Designing a minibinder against a DUF968 domain-containing protein

A phenylalanine at the very end of the target chain is the most distinctive residue of this site. It shares the surface with a loop containing cysteine and proline, and with helices that display lysine and arginine. The target is a DUF968 domain-containing protein, possibly represented here by a single domain, and the binder has 91 residues.

Target sequence: MRSPKRLAEIRKLPCVRCGNPSSQAAHSNSAKHGKGRGIKSSDLFVIPLCFKCHAAFDRFELGNRAKSEAMFEKWLVRVERMLNQTDKEIF

Starting binder: MSARERALERARRLLEVFRAILEREAGYEEIRRLLREAGLEDLLRDPRFSWPLGRPGEPGGEDEDLSEEERRESIRAWVEKIEEYLRRARQ

Predicted complex (target, then binder):
Amino acid sequence: MRSPKRLAEIRKLPCVRCGNPSSQAAHSNSAKHGKGRGIKSSDLFVIPLCFKCHAAFDRFELGNRAKSEAMFEKWLVRVERMLNQTDKEIF
Amino acid sequence: MSARERALERARRLLEVFRAILEREAGYEEIRRLLREAGLEDLLRDPRFSWPLGRPGEPGGEDEDLSEEERRESIRAWVEKIEEYLRRARQ
């Protein structure tokens, strides 16, 4: 599934790992979420990560594949909570 | 006071809190006090802020894998973002 609207909302959120306000839309690296050779996973499985955290996550520098998948699932829950706050300005 | 003016006032208060956290190397109890004194304690319940300000392992707190340096880098990035926000608002 592709959703430019969801990606735009995700890019407005701070990094889900470290809180840096400058984030990128980071797709899941898991085949169960639609990742394939040359194919991004579904836009339903996207989290905000800053440049450093995104690079580290994609390189499995934060943990092996099993740990990385667990982190992503935890972060996805946090992202949904953030999205429920989107109509409220931070300030 | 208008919504814009309220947002600017909250941004100024948050900037002061973040600067104090960095200057004093504040721990979690002092962070809570600084937020309370500034009228910003609600941010501890905001999933967009709670992890740079919250205790690891508590709901809304930071990831256990986040180092103190990474946390401080995130707070510095917020200081820069708020400074830019306030700078643009002076026009």
């Amino acid at each position: 599934m592709r959703s430019p609207k969801r990606l735009a909302e995700i890019r407005k959120l701070p990094c889900v790992r470290c809180g840096n306000p400058s984030s990128q839309a980071a797709h899941s690296n898991s085949a169960k979420h639609g990742k394939g050779r040359g194919i991004k996973s579904s836009d339903l499985f996207v989290i905000p990560l800053c440049f450093k955290c995104h690079a580290a996550f994609d390189r499995f520098e934060l943990g092996n594949r099993a740990k990385s998948e667990a982190m992503f699932e935890k972060w996805l829950v946090r992202v949904e909570r953030m999205l429920n706050q989107t109509d409220k300005e931070i300030f | 006071m208008s919504a814009r003016e309220r947002a600017l006032e909250r941004a100024r208060r948050l900037l002061e809190v973040f600067r104090a956290i960095l200057e004093r190397e504040a721990g979690y109890e002092e962070i809570r006090r600084l937020l309370r004194e500034a009228g910003l304690e609600d941010l501890l319940r905001d999933p967009r802020f709670s992890w740079p300000l919250g205790r690891p392992g508590e709901p809304g707190g930071e990831d256990e894998d986040l180092s103190e340096e990474e946390r401080r880098e995130s707070i510095r990035a917020w200081v820069e973002k708020i400074e830019e926000y306030l700078r643009r608002a002076r026009q």

All structures and outcomes here are computer predictions, not measurements of binding.

At the start, the binder's first and fourth helices meet around the target's F91. The fourth helix also runs along the target loop from P14 to P21, while a long binder loop reaches toward the target's helices. Each mutant is built on and compared with the current lead, initially the starting binder. Substitutions always refer to the binder.

Mutant 1. E70->P with E73->Y is predicted to be severely damaging. These fourth-helix glutamates form salt bridges with target R17 and K52, respectively. The proline makes no lasting contact, and the tyrosine only grazes target N20. Lost charge pairing is a likely cause, and proline may also distort the helix, but the two substitutions cannot be judged separately.

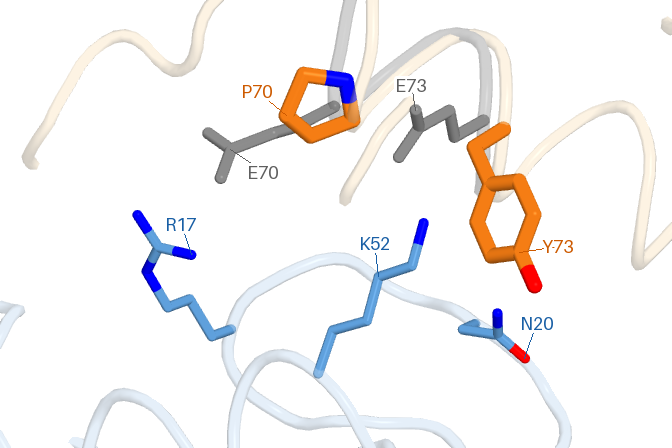
E70->P and E73->Y near target R17, N20 and K52, with old side chains gray, new ones orange and target residues blue. Throughout, dashed lines are the polar contacts of just the one model drawn; the description keeps to bonds found in a majority of the models.

Mutant 2. A77->I ranks lower. The fourth-helix alanine rests against target P21, and isoleucine reaches N20 as well. However, binder S74 loses its hydrogen bond to the backbone of target G19, suggesting that extra bulk disturbs a close fit.

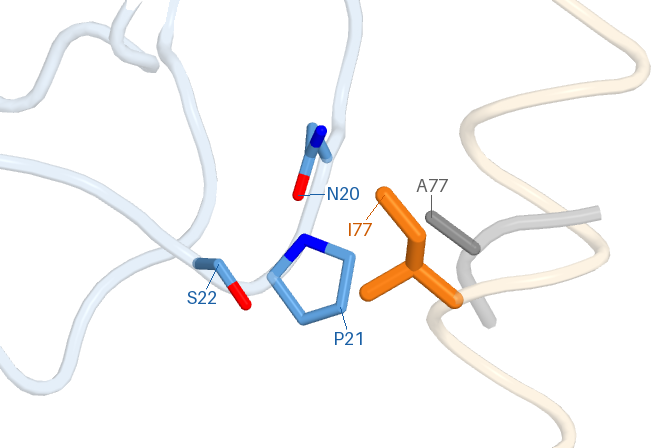
A77->I with target N20, P21 and S22.

Mutant 3. W51->Y with E70->W is predicted to be deleterious. In the binder loop, W51 touches target P14, C18, G19 and M82 and hydrogen-bonds to the C18 backbone. Tyrosine covers only the R17 to G19 stretch, without that bond. The new W70 lies against target C18, K52 and C53 but forfeits the R17 salt bridge. Either polar loss could matter.

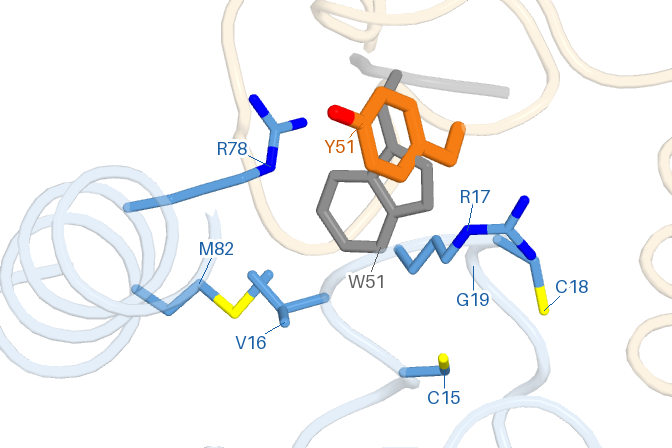
W51->Y beside target R17, C18, G19 and M82.

Mutant 4. D63->L is predicted to be neutral. The loop aspartate pairs with target K74 and R78 and hydrogen-bonds to W75, whereas leucine leans on target R17 and C18. Binder E62 gains a salt bridge to target R81, so neighboring acids may compensate. The current lead stays.

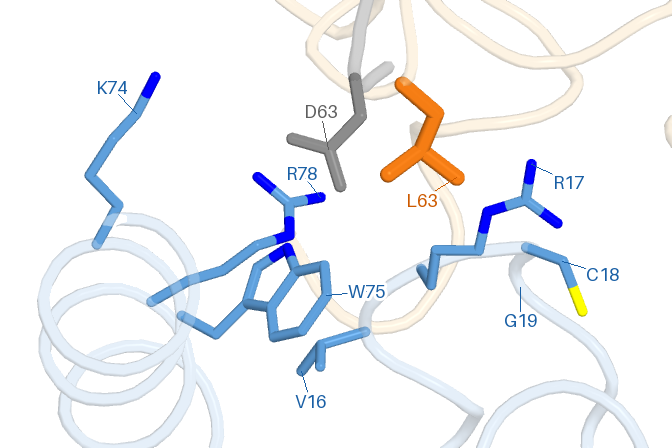
D63->L among target R17, C18, K74, W75 and R78.

Mutant 5. K81->Y is predicted to be advantageous. On the fourth helix, lysine touches target P21, while tyrosine touches both P21 and I90. An aromatic ring plausibly suits these nonpolar partners better than a flexible, charged chain. Binder E62 and E64 also gain salt bridges to target R81 and K74, although binder D63 loses its bridge to K74. This mutant becomes the current lead.

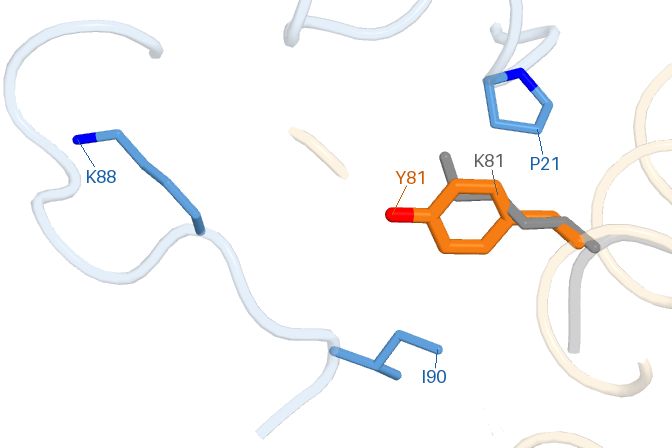
K81->Y with target P21, K88 and I90.

Mutant 6. R48->Q with E70->A ranks far lower. The loop arginine lies along target P14, M82 and Q85 and hydrogen-bonds to the D87 backbone. Glutamine keeps P14 and bonds to Q85, but misses M82 and D87. Alanine at 70 gives up the salt bridge to target R17. Shorter reach and lost charge pairing may both contribute.

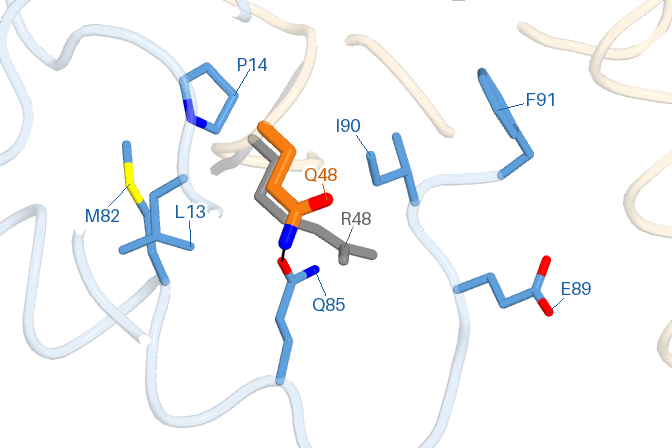
R48->Q near target P14, M82 and Q85.

Mutant 7. G54->A is predicted to be tolerated, with no real gain, and is not kept. Neither residue engages the target from this loop position, and the added methyl group appears to be accommodated.

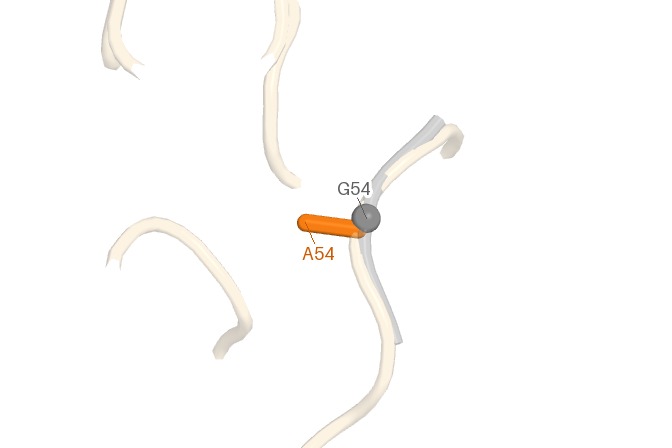
G54->A, with no target residue near enough to draw.

Mutant 8. W78->Q is expected to hurt badly. This fourth-helix tryptophan contacts target P14 and P21 and hydrogen-bonds to the G19 backbone. Glutamine preserves the bond and the P21 contact but loses P14. The hydrogen bond alone thus seems insufficient without the broad ring that spans both prolines.

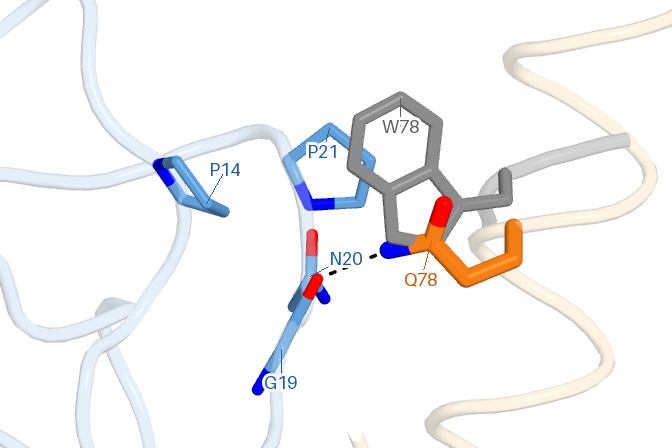
W78->Q with target P14, G19 and P21.

Mutant 9. F49->V with E73->P is predicted to be strongly deleterious. From the binder loop, F49 touches target I90 and F91, but valine reaches only I90. Proline at 73 removes the salt bridge to target K52 and may strain the helix. The share of each substitution is unknown.

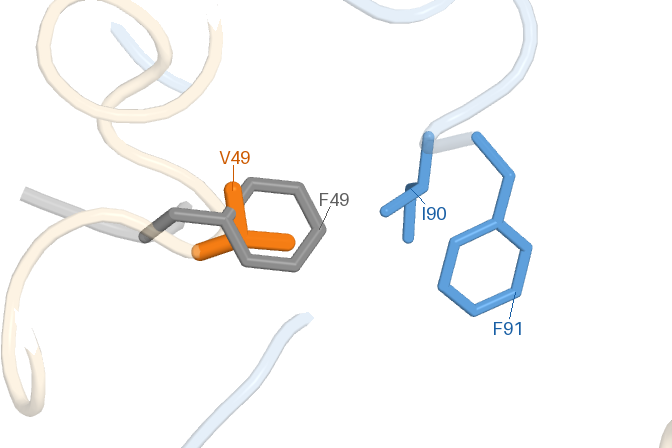
F49->V beside target I90 and F91.

Mutant 10. F49->D ranks lower. Aspartate leaves target I90 and F91 for M82, and the binder settles into a different orientation, with its P47 losing target R81 and M82. As with valine, the ring's coverage of the target's nonpolar tail is gone, and a charged group is probably a poor replacement.

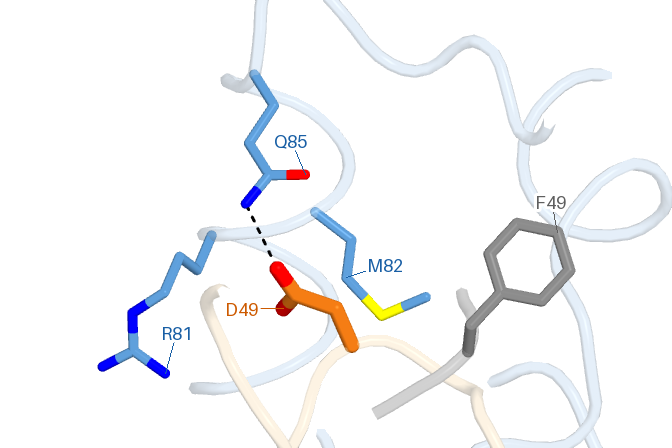
F49->D near target R81, M82 and Q85, with the old binder superimposed on the new pose.

Mutant 11. W78->R is predicted to be damaging. Like glutamine, arginine retains the hydrogen bond to the target G19 backbone and touches P21, yet misses P14. Binder R48 again loses target P14 too. Both replacements point to the tryptophan's shape and nonpolar surface as the important features.

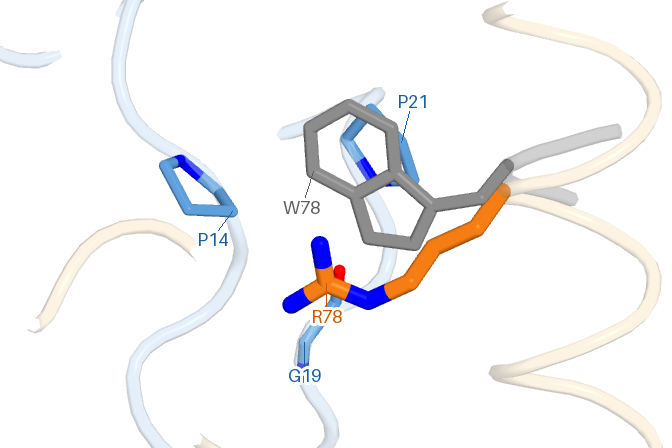
W78->R with target P14, G19 and P21.

Mutant 12. E64->Q with A77->S is expected to hurt. The loop glutamate touches target R17, pairs with K74 and hydrogen-bonds to W75, and uncharged glutamine maintains none of this. Serine still meets target P21. The contacts point toward the lost charge, though a polar serine beside the proline could also carry a cost.

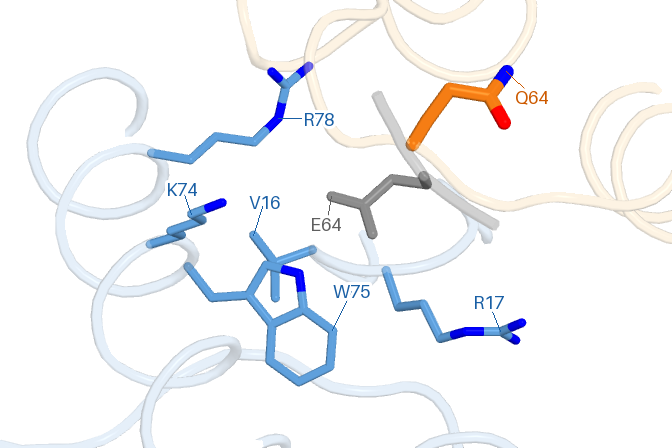
E64->Q near target R17, K74 and W75.

Mutant 13. A77->L ranks lower. Like isoleucine, leucine adds target N20 to the P21 contact, and this time the salt bridge between binder E73 and target K52 disappears. Larger side chains here seem to add contact at the expense of neighboring interactions.

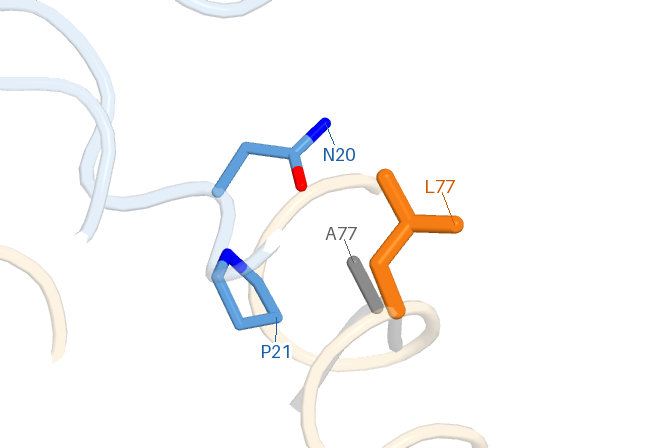
A77->L beside target N20 and P21.

Mutant 14. W51->Q with G60->F is predicted to be beneficial. In the current lead, W51 touches only target C18. Glutamine lies along target R17, C18 and G19 and hydrogen-bonds to the R17 backbone. Further along the binder loop, phenylalanine replaces a glycine that made no lasting contact and rests against target R81, whose long side chain offers a surface for a ring. Either substitution could supply the gain, and both pass into the current lead.

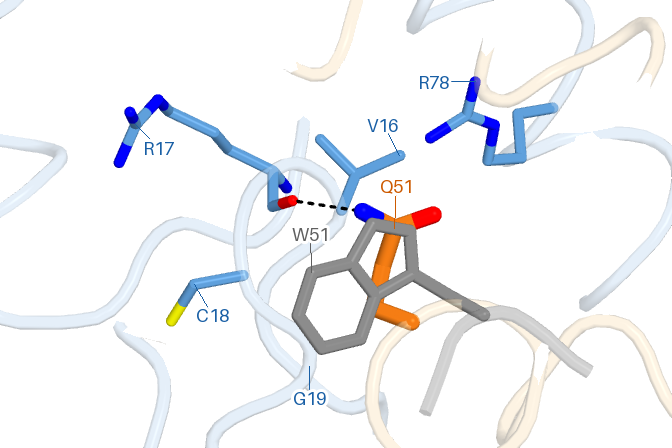
W51->Q with target R17, C18 and G19.

Mutant 15. P52->M is predicted to be neutral and is not adopted. The loop proline only brushes target C18 and G19, while methionine sits against G19. Binder Q51 exchanges its backbone partner from target R17 to C15, and binder E64 loses its bonds to target W75 and R78. Gains and losses may cancel.

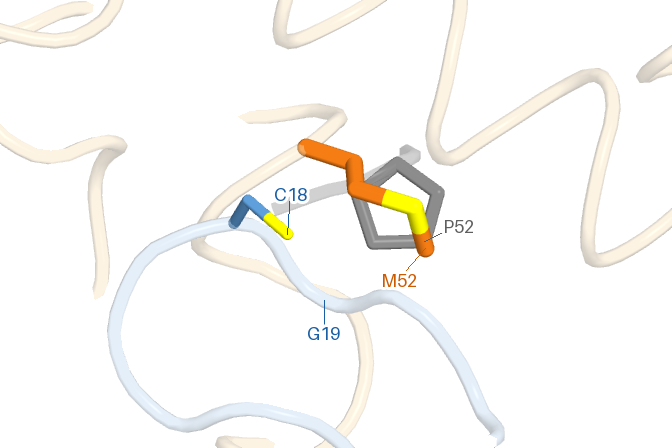
P52->M beside target C18 and G19.

Mutant 16. E58->D leaves the ranking essentially unchanged, so the current lead stands. The substitution shortens a loop side chain while preserving its charge, and neither acid holds a contact with the target.

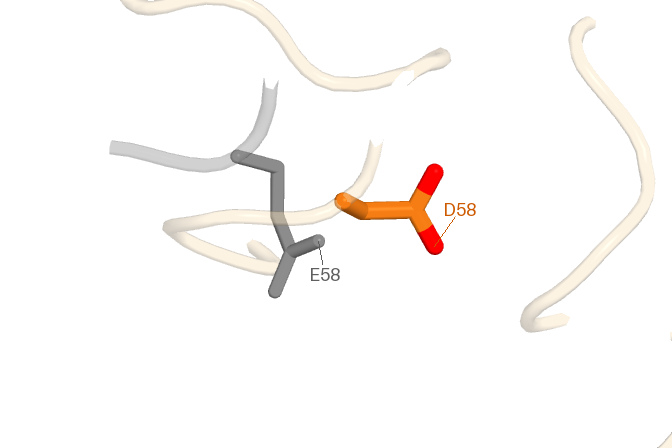
E58->D, with no target residue within drawing range.

Mutant 17. Q51->F is predicted to be deleterious. Phenylalanine touches only target C18 and cannot make glutamine's side-chain hydrogen bonds; the link to the target R17 backbone is lost. Since binder F60 is still present, this comparison supports a contribution from Q51 itself. A slim polar residue appears to fit here better than the aromatic ones tried.

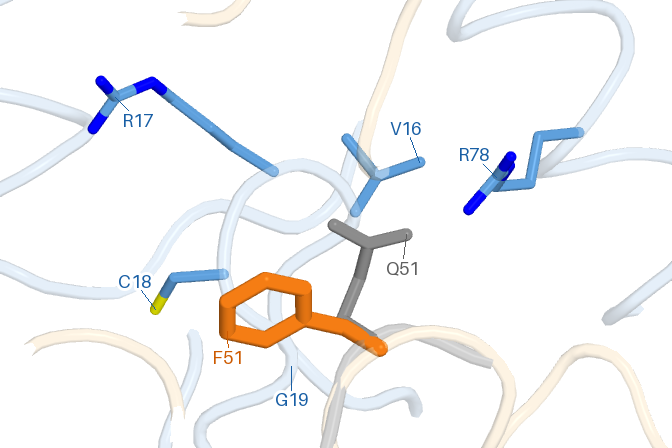
Q51->F with target R17, C18 and G19.

Mutant 18. P52->M with G61->A is predicted to be tolerated, without improving on the current lead. Methionine again meets target G19, and alanine loses the loop glycine's faint contact with target R78. Binder Q51 gives up its bond to the target R17 backbone but gains contact with R78, so that bond seems replaceable.

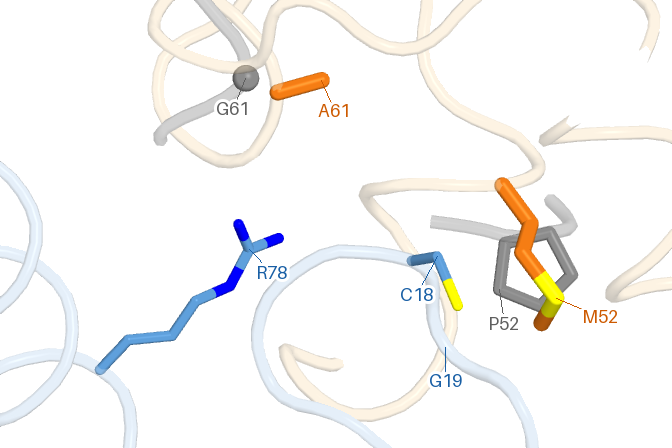
P52->M and G61->A near target C18, G19 and R78.

The best design overall is mutant 14, carrying K81->Y, W51->Q and G60->F. It ranks far above the starting binder, and its interface is predicted with confidence.

Final binder: MSARERALERARRLLEVFRAILEREAGYEEIRRLLREAGLEDLLRDPRFSQPLGRPGEPFGEDEDLSEEERRESIRAWVEYIEEYLRRARQ

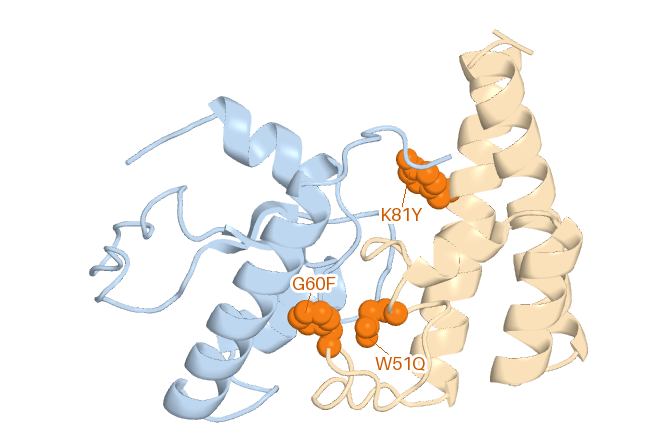
The final complex, with the target pale blue, the binder pale orange and side chains that differ from the start as orange spheres.

The predictions favor a binder that covers the target's nonpolar tail and prolines with rings. Binder W78 spans target P14 and P21, F49 meets target I90, and Y81 joins binder A7, R10, A11, L14, I82 and Y85 around target F91. Along the target's R17 to G19 backbone, they favor glutamine at binder position 51, with alanine at 77 against target P21. Binder F60 on target R81 and the long R48 reaching the target's tail belong to the favored design, though neither is tested alone.

Acids at binder positions 64, 70 and 73 complement target R78, R17 and K52. Every mutant removing one ranks lower, although each carries a second substitution, while the acid at 63 appears dispensable. The predictions argue against bulk at 77, polar replacements for W78 or F49, phenylalanine at 51 and, less certainly, proline within the fourth helix. The substitutions tried at binder loop positions 52, 54, 58 and 61 make little predicted difference.